A binder to this site on the NinB protein has to accommodate two kinds of chemistry at once, because the largely helical surface mixes acidic side chains with alanine, methionine and leucine. Covering the nonpolar groups sheds water favorably, whereas covering a carboxylate is costly unless it receives a polar partner.

The target sequence was: MSKKEKPNIVVRKTPRGLQPVSGFDAEMLLAAPIGTEFNLVSLTRRSRPQLRTYWKALNEVVKATGKWPTSEKLHDALKRACGYVEIRYNLDGSSYIATDSISFEAMNHEEFCTYMDQAMAKLAEAVGYDPLAFLEAA

The starting antibody Fv was: VH: QVQLQESGPGLVKPSQTLSLTCSFSGFSLSAYLVGVGWIRQPSGKGLEWLAHINSDDDKYYNPSLKSRLTISKDTSKNQVSLKITSVTAADTAVYFCARLRSFSRIIFSWGQGTLVTVSS VL: DIQMTQSTSSLSASVGDRVTITCRASQSIGTFLNWYQQKPGKAVKLLIYWVSNLRSGVPSRFSGSGSGTDYTLTISSLQQEDFATYFCQQGKTNNPTFGQGTKLEIK

Modelled complex:
């Protein structure tokens, strides 16, 4: 599943086993065909709210400026600007830069914080205002 | 309004532990991308970052002072505390607490500062 | 660790002057540079962050520029209330450091 940037189904280990943490998670789990297999990945103490804040900032910039068609396109541009890229090769031996194999869900907390620092500063430079200014509002 | 207020002992004897408390309002340390830090300024001198603690509980210390510093938070009371052990006259300074954006360590709000004098 | 140097410790200027305060980092800090203003008896104030972003409520006569290791704060037309000490600070690392400060005085 390359480029999976969307929220996963979230479950919690309880004394009764793994339980969906919300009605949305329960509905998604119920809708999956019988026999569907899932990868189970532990959520660490590393914060998912920081990732939600990142996407909120991108969405607000896209809405306010219109400079990128979607927040996903802005995200891709930010990964390139911050050097979060892979070199890939065509059959003729020429190379190109790709970002589609990079997953923030695989980043540890320190890696994401480093990326977030760079990305927000570069975005501010590109758009001429602070994309995180909503954090400072009352 | 964001407000931060430092409280401390004013006078501390050498070799004792200096304890400082920052009480703040207008934000919560449970909020995203927030941190609280401590900075000091000896009389007539520059600013020295001491430590900061982020909303995700990550703690960071000035490496030259790390063995003497302990930072902690009480999110329910909107307080952050700093302890400095084994103080000397070199620890005499105005101590500021500060609200920071944890990314890029930008200080958006400073307290007024509290003077701590280390003297026999 | 990253050392921040403000080579000018004191600077004299008159109201209406254009003033430039410089700051140098011992290694590249990119966009992670902030400027603060300190006046006696008042809280320290953020002026500029990420090199060139004005804090809300800061007058437009203040501007910042620079990249890599060399940064400047510029006041385009000095006002009476601008006499203060100015500090740069790097925020690239989790051990932030300040320049020594530049005191701007009336003369």
């Amino acid at each position: 599943m390359s480029k999976k940037e969307k929220p996963n189904i979230v479950v919690r280990k309880t004394p009764r086993g793994l339980q969906p943490v919300s009605g949305f998670d329960a509905e998604m789990l119920l809708a999956a065909p019988i026999g569907t297999e899932f990868n189970l990945v532990s959520l660490t103490r590393r914060s998912r709210p920081q990732l939600r804040t990142y996407w909120k900032a991108l969405n607000e910039v896209v809405k306010a400026t219109g400079k990128w068609p979607t927040s996903e396109k802005l995200h891709d541009a930010l990964k390139r600007a911050c050097g979060y890229v892979e070199i890939r090769y065509n059959l003729d031996g020429s190379s190109y830069i790709a970002t589609d194999s990079i997953s923030f869900e695989a980043m540890n907390h320190e890696e994401f914080c480093t990326y977030m620092d760079q990305a927000m500063a570069k975005l501010a430079e590109a758009v001429g205002y602070d994309p995180l200014a909503f954090l400072e509002a009352a | 309004q964001v407000q931060l207020q430092e409280s401390g002992p004013g006078l501390v004897k050498p070799s004792q532990t200096l304890s400082l408390t920052c009480s703040f309002s207008g934000f919560s340390l449970s909020a995203y991308l927030v941190g609280v830090g401590w900075i000091r300024q000896p009389s007539g001198k520059g600013l020295e970052w001491l430590a900061h603690i982020n909303s995700d509980d990550d703690k960071y210390y000035n490496p030259s002072l790390k063995s003497r510093l302990t930072i902690s938070k009480d999110t329910s009371k909107n307080q952050v505390s700093l302890k400095i052990t084994s103080v000397t006259a070199a620890d005499t300074a105005v101590y500021f607490c500060a609200r920071l954006r944890s990314f890029s360590r930008i200080i958006f709000s400073w307290g007024q500062g509290t003077l701590v004098t280390v003297s026999s | 660790d990253i050392q921040m140097t403000q080579s000018t410790s004191s600077l004299s200027a008159s109201v209406g002057d254009r003033v430039t305060i410089t700051c140098r980092a011992s290694q590249s800090i990119g966009t992670f540079l902030n400027w603060y203003q300190q006046k006696p008896g008042k809280a320290v104030k953020l002026l500029i962050y990420w090199v060139s972003n004005l804090r809300s409520g800061v007058p437009s006569r203040f501007s910042g520029s620079g990249s890599g290791t060399d940064y400047t704060l510029t006041i385009s037309s000095l006002q009476q209330e601008d006499f203060a000490t100015y500090f740069c600070q790097q925020g690239k690392t989790n051990n932030p450091t300040f320049g020594q400060g530049t005191k701007l005085e009336i003369k």

All structures and binding outcomes were computed rather than measured. Binder residues are marked HC (heavy chain) or LC (light chain), target residues carry no prefix, and numbering is sequential along each chain. Each candidate was made from, and ranked against, the best design so far, termed the reference.

The LC Y49→H candidate paralleled the reference in predicted binding. Histidine at this framework position lay against D130 and hydrogen-bonded to it, as tyrosine had, while HC R99 gained contact with E136. Either polar ring apparently served, and tyrosine was retained.

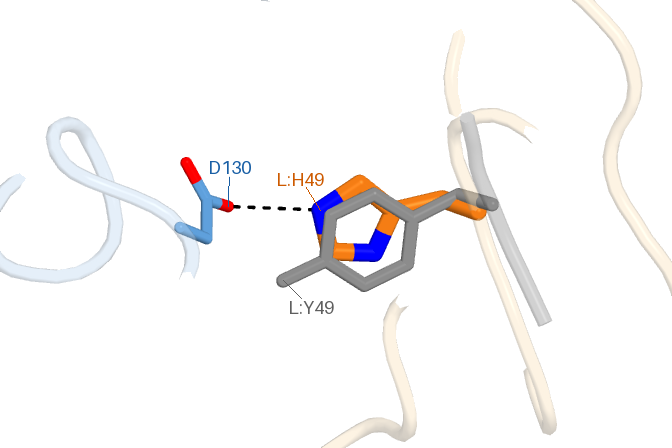
LC Y49→H is shown beside D130, with the old side chain gray, the new one orange and target residues blue. Dashes in these pictures mark polar contacts in a single prediction; some don't hold up in repeat predictions, and the text doesn't count them.

For LC T31→D, predicted binding improved. Threonine in CDR-L1 had only grazed A121 and E125, whereas aspartate rested on A121 and formed a salt bridge with K122. These gains may have outweighed repulsion from nearby E125, and the candidate became the reference.

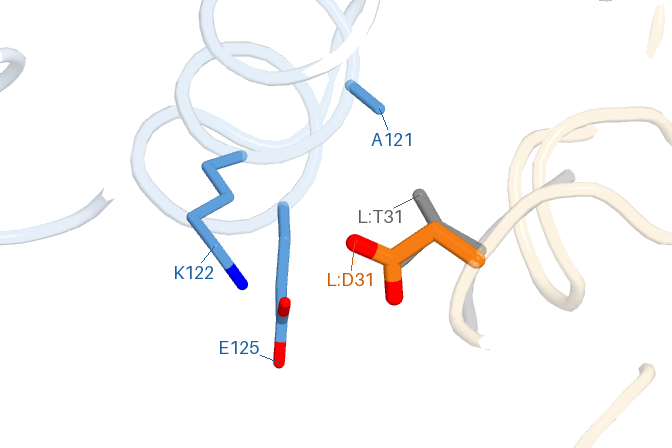
LC T31→D is shown with A121, K122 and E125.

Together, HC Y32→W and HC R99→L rendered the binder far less potent in the predictions. The tyrosine had contacted P49 and the arginine had brushed E136. The candidate could not be placed reliably on the target, and neither mutation could be blamed individually.

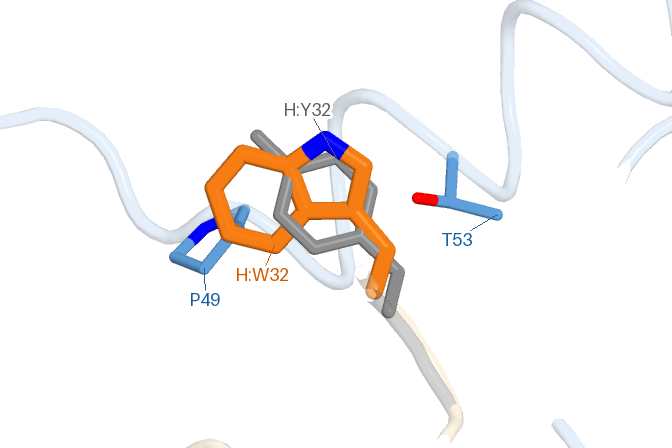
HC Y32→W is shown with P49 and T53.

The LC N53→I candidate outperformed the reference in computed binding. Asparagine in CDR-L2 had scarcely reached Y129 and D130, but isoleucine settled against A124, G128 and Y129. A branched hydrocarbon probably suited this junction of helix and loop better than an amide, and the mutation was carried forward.

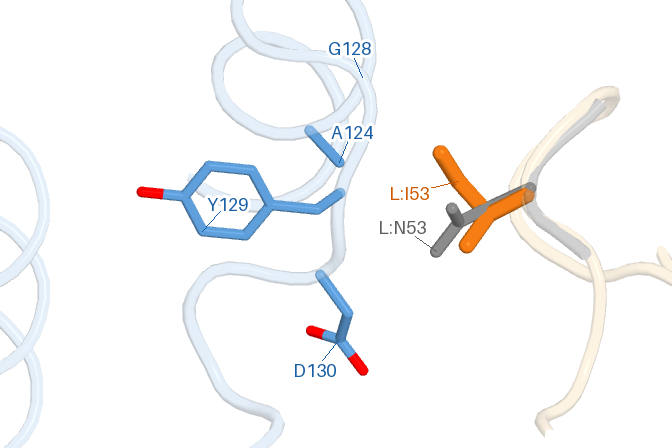
LC N53→I is shown with A124, G128, Y129 and D130.

With HC S104→Y, modelled binding worsened sharply. This CDR-H3 serine had hydrogen-bonded to D117 through both backbone and side chain. No dependable binding geometry emerged for tyrosine, whose ring may have been too large for so close an approach.

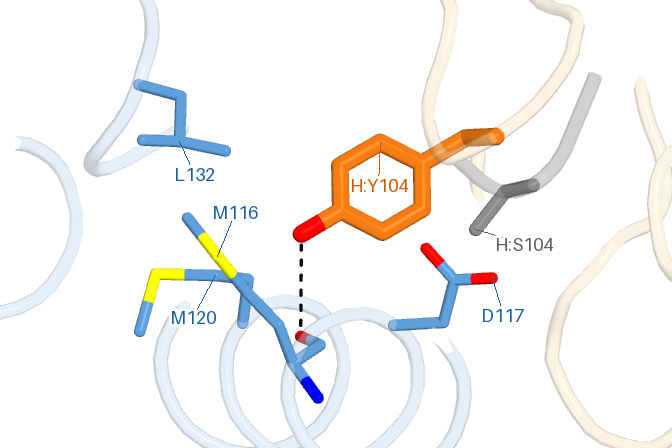
HC S104→Y is shown with M116, D117, M120 and L132.

LC D31→W was predicted to make the binder much less potent. Tryptophan kept the A121 contact and replaced the like-charge pairing at E125 with packing and a hydrogen bond. Elsewhere, HC L33 gained Q50 and LC F32 lost Q118. These mostly favorable changes did not explain the decline.

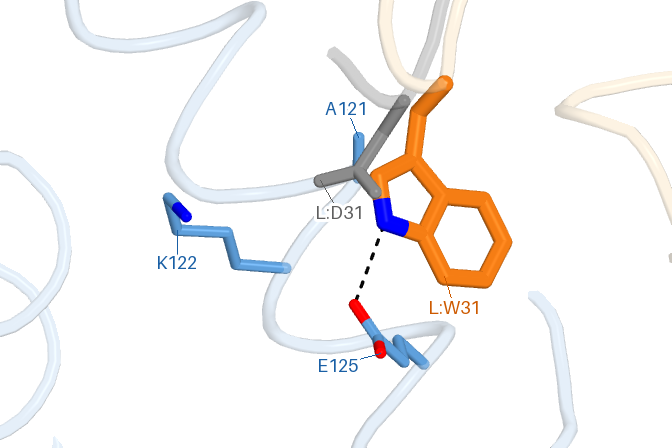
LC D31→W is shown with A121, K122 and E125.

The candidate combining LC D31→S and LC T93→G matched the reference in predicted binding and was not adopted. Serine only skimmed A121 and E125, and LC position 93 made no lasting contact in either form. LC F32 picked up A121, perhaps compensating for the aspartate, while LC I53 lost A124.

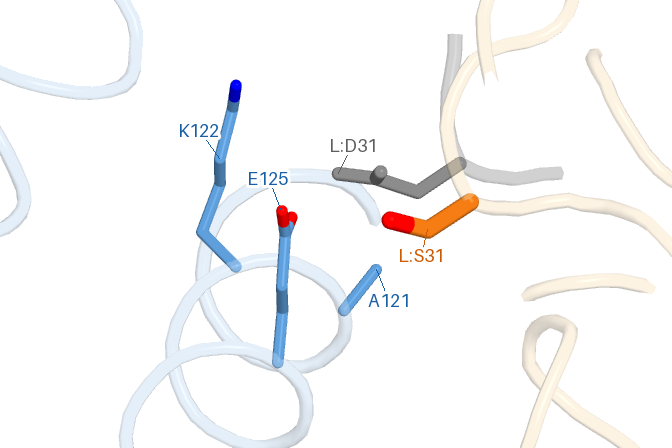
LC D31→S is shown with A121, K122 and E125.

After HC F103→S, computed binding held. Phenylalanine had lain across C113, M116 and D117; serine instead hydrogen-bonded to D117, while HC S104 lost its side-chain bond to that residue. The aromatic packing thus appeared replaceable, although the reference stayed unchanged.

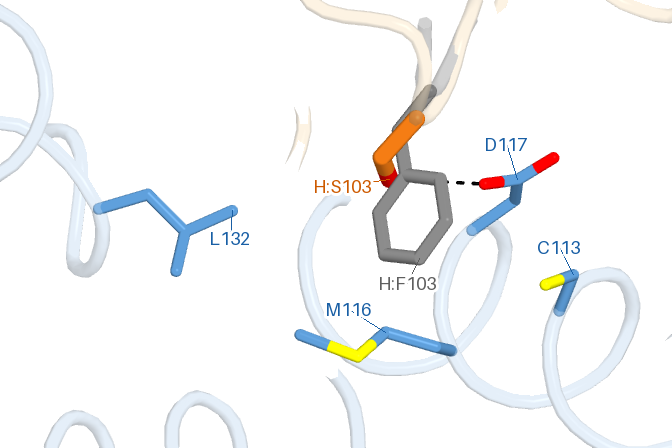
HC F103→S is shown with C113, M116, D117 and L132.

HC S104→H left the binder with far lower predicted potency. In place of serine's hydrogen bonds to D117, no credible arrangement of the complex was found. Histidine can also form hydrogen bonds, so size seemed the likelier obstacle, as with tyrosine.

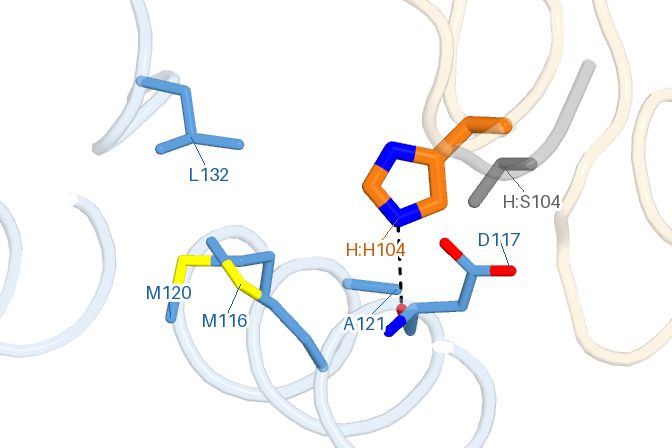
HC S104→H is shown with M116, D117, M120 and A121.

The candidate bearing HC D56→Y and LC W50→H greatly underperformed the reference in modelled binding. The aspartate had touched and hydrogen-bonded to H109, and the tryptophan had covered M120, A121, A124 and D130. With both patches altered and no trustworthy structure, their contributions could not be separated.

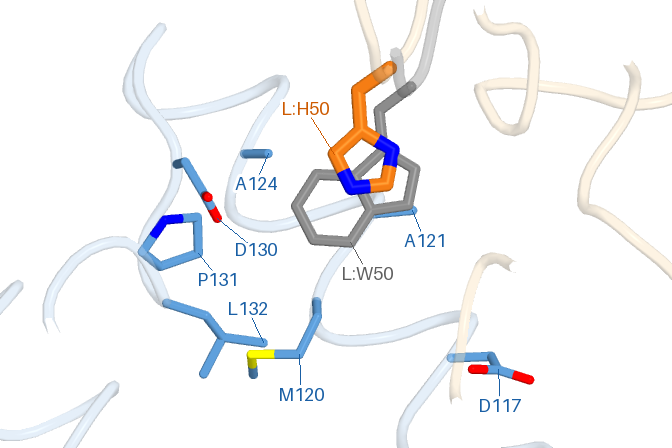
LC W50→H is shown with M120, A121, A124 and D130.

For HC R101→K, predicted binding deteriorated markedly. Arginine had bridged D130 and E136 while leaning on L132. Lysine kept only the D130 salt bridge, and LC I53 lost Y129. Positive charge alone seemed insufficient, probably because the broad guanidinium group could span carboxylates that a single amine could not.

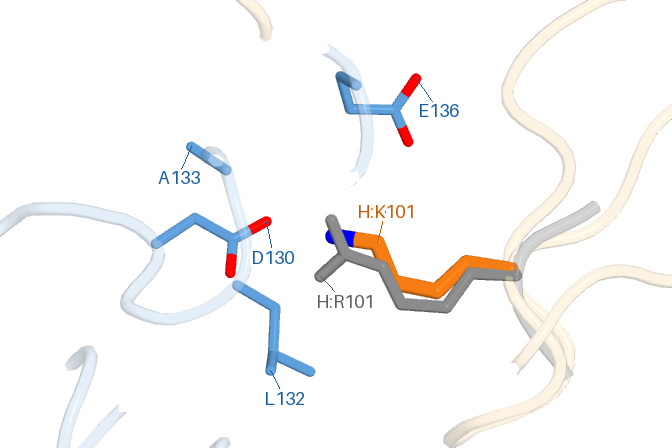
HC R101→K is shown with D130, L132, A133 and E136.

HC R105→Y was expected to render the binder less potent than the reference. The salt bridge to D117 disappeared, and tyrosine found no stable partner. HC F103 also exchanged M116 and D117 for H109, and HC L33 lost L132, suggesting that the charge pair had helped to position CDR-H3.

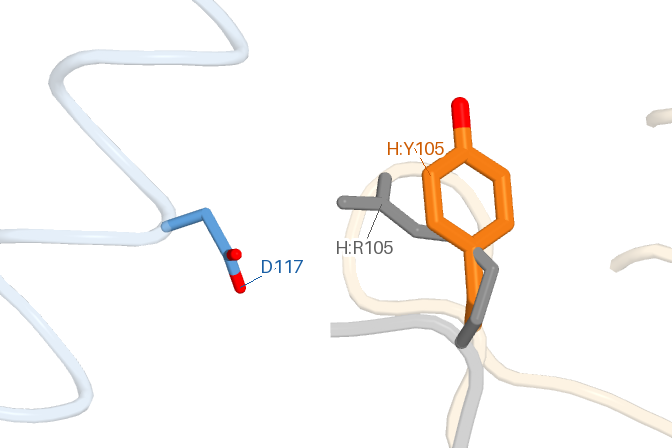
HC R105→Y is shown beside D117.

The HC F108→N and LC W50→T candidate fell far below the reference in computed binding. Small polar residues replaced rings that had rested on E136 and on the patch around A121, respectively. Lost packing was a plausible cause, but the complex was too uncertain to interpret.

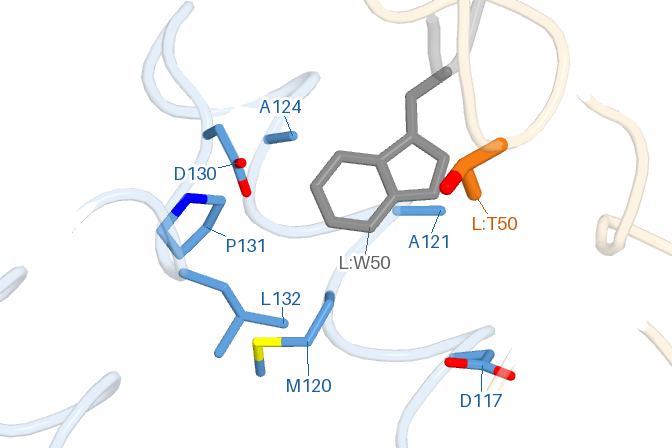
LC W50→T is shown with M120, A121, A124 and D130.

With LC W50→Y, predicted binding was about the same. Tyrosine kept A121 and A124 but gave up M120 and D130, while HC L33 lost L132 and LC I53 lost A124. An aromatic face over the alanines may have sufficed, and the reference kept its tryptophan.

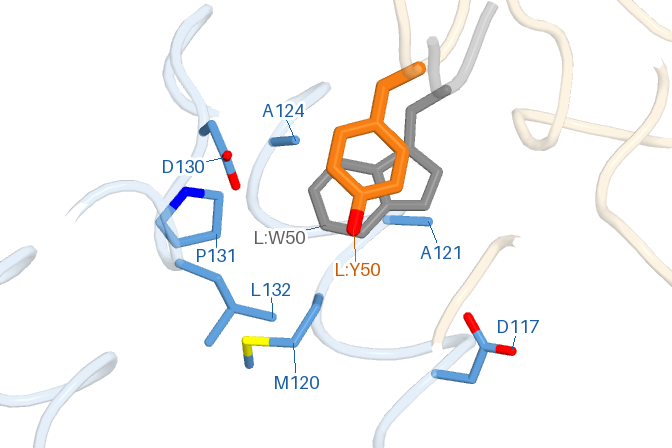
LC W50→Y is shown with M120, A121, A124 and D130.

Pairing HC F108→Y with LC W50→S made the binder far less potent in the calculations, and its placement became unreliable. Serine could hardly cover the alanines as tryptophan had, but the hydroxyl added to the ring that had contacted E136 might also have mattered.

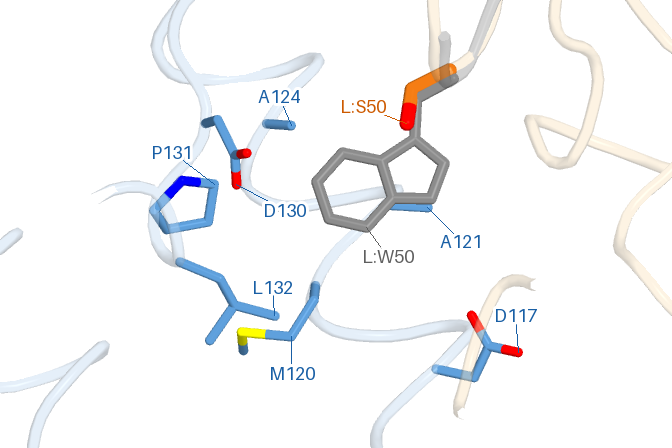
LC W50→S is laid onto the earlier design's pose, with M120, A121, A124 and D130.

The HC L33→G and LC D31→S candidate surpassed the reference in predicted binding and replaced it. Glycine gave up leucine's packing on L132 and L135, and serine only brushed A121 and E125. HC Y32 gained Q50 and T53, and HC D58 hydrogen-bonded to H109, whereas HC R99 lost a salt bridge to E136 and HC F103 lost C113 and D117. Glycine may have let CDR-H1 settle differently, although neither mutation was tested alone.

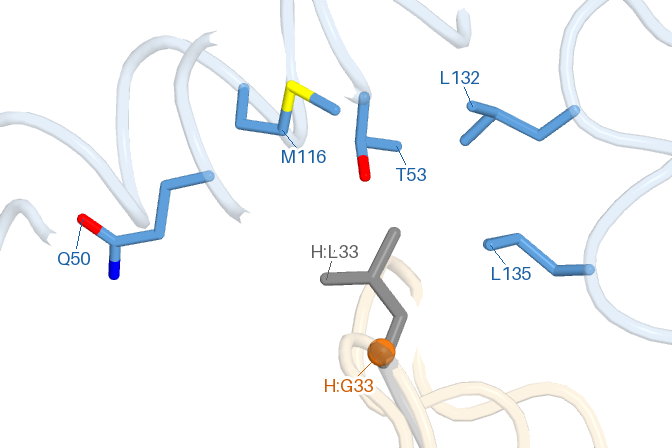
HC L33→G is shown with Q50, T53, L132 and L135.

Following HC S104→K, modelled binding worsened severely. Serine had retained its backbone hydrogen bond to D117, but lysine yielded no well-defined complex despite its complementary charge. This again suggested limited room at the position.

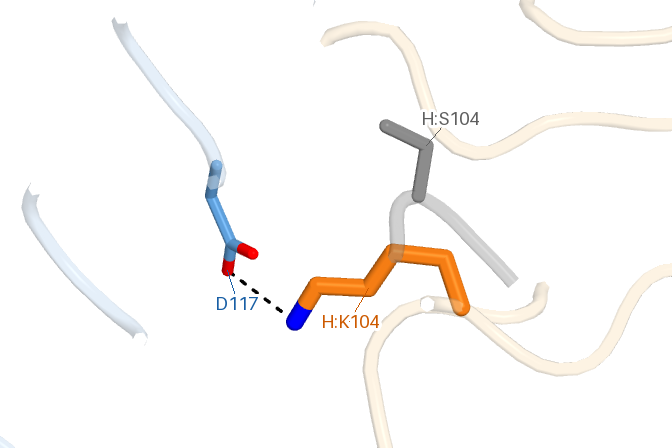
HC S104→K is shown beside D117.

The best design overall differed from the start by HC L33→G, LC T31→S and LC N53→I. Its predicted binding ranked far above that of the starting Fv, and its interface was modelled with moderate confidence.

Its sequence was: VH: QVQLQESGPGLVKPSQTLSLTCSFSGFSLSAYGVGVGWIRQPSGKGLEWLAHINSDDDKYYNPSLKSRLTISKDTSKNQVSLKITSVTAADTAVYFCARLRSFSRIIFSWGQGTLVTVSS VL: DIQMTQSTSSLSASVGDRVTITCRASQSIGSFLNWYQQKPGKAVKLLIYWVSILRSGVPSRFSGSGSGTDYTLTISSLQQEDFATYFCQQGKTNNPTFGQGTKLEIK

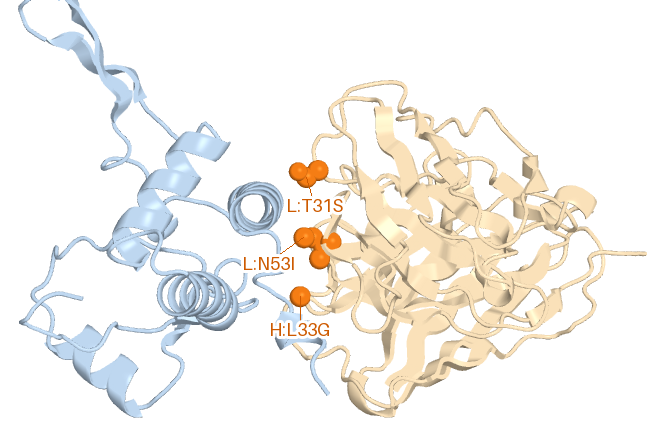
The final complex is shown with the target pale blue, the binder pale orange and the side chains that differ from the start as orange spheres.

Taken together, the predictions favored a binder that met the target's acidic residues through CDR-H3: arginine at HC 101 to span D130 and E136, arginine at HC 105 to pair with D117, and a small serine at HC 104 close against the same aspartate. On the light chain they favored tryptophan or tyrosine at LC 50 over A121 and A124, a hydrophobic isoleucine at LC 53 against G128 and Y129, and a hydrogen-bonding ring at LC 49 beside D130. Aspartate or serine suited LC 31, the latter accompanying glycine at HC 33 in the best design, while the ring at HC 103 appeared dispensable.

The predictions disfavored bulk at HC 104, tryptophan at LC 31, lysine at HC 101 and tyrosine at HC 105. HC Y32, HC D56, HC R99 and HC F108 also lined the interface and would be prudent to keep, although they were changed only in paired mutations and their individual importance remained unresolved.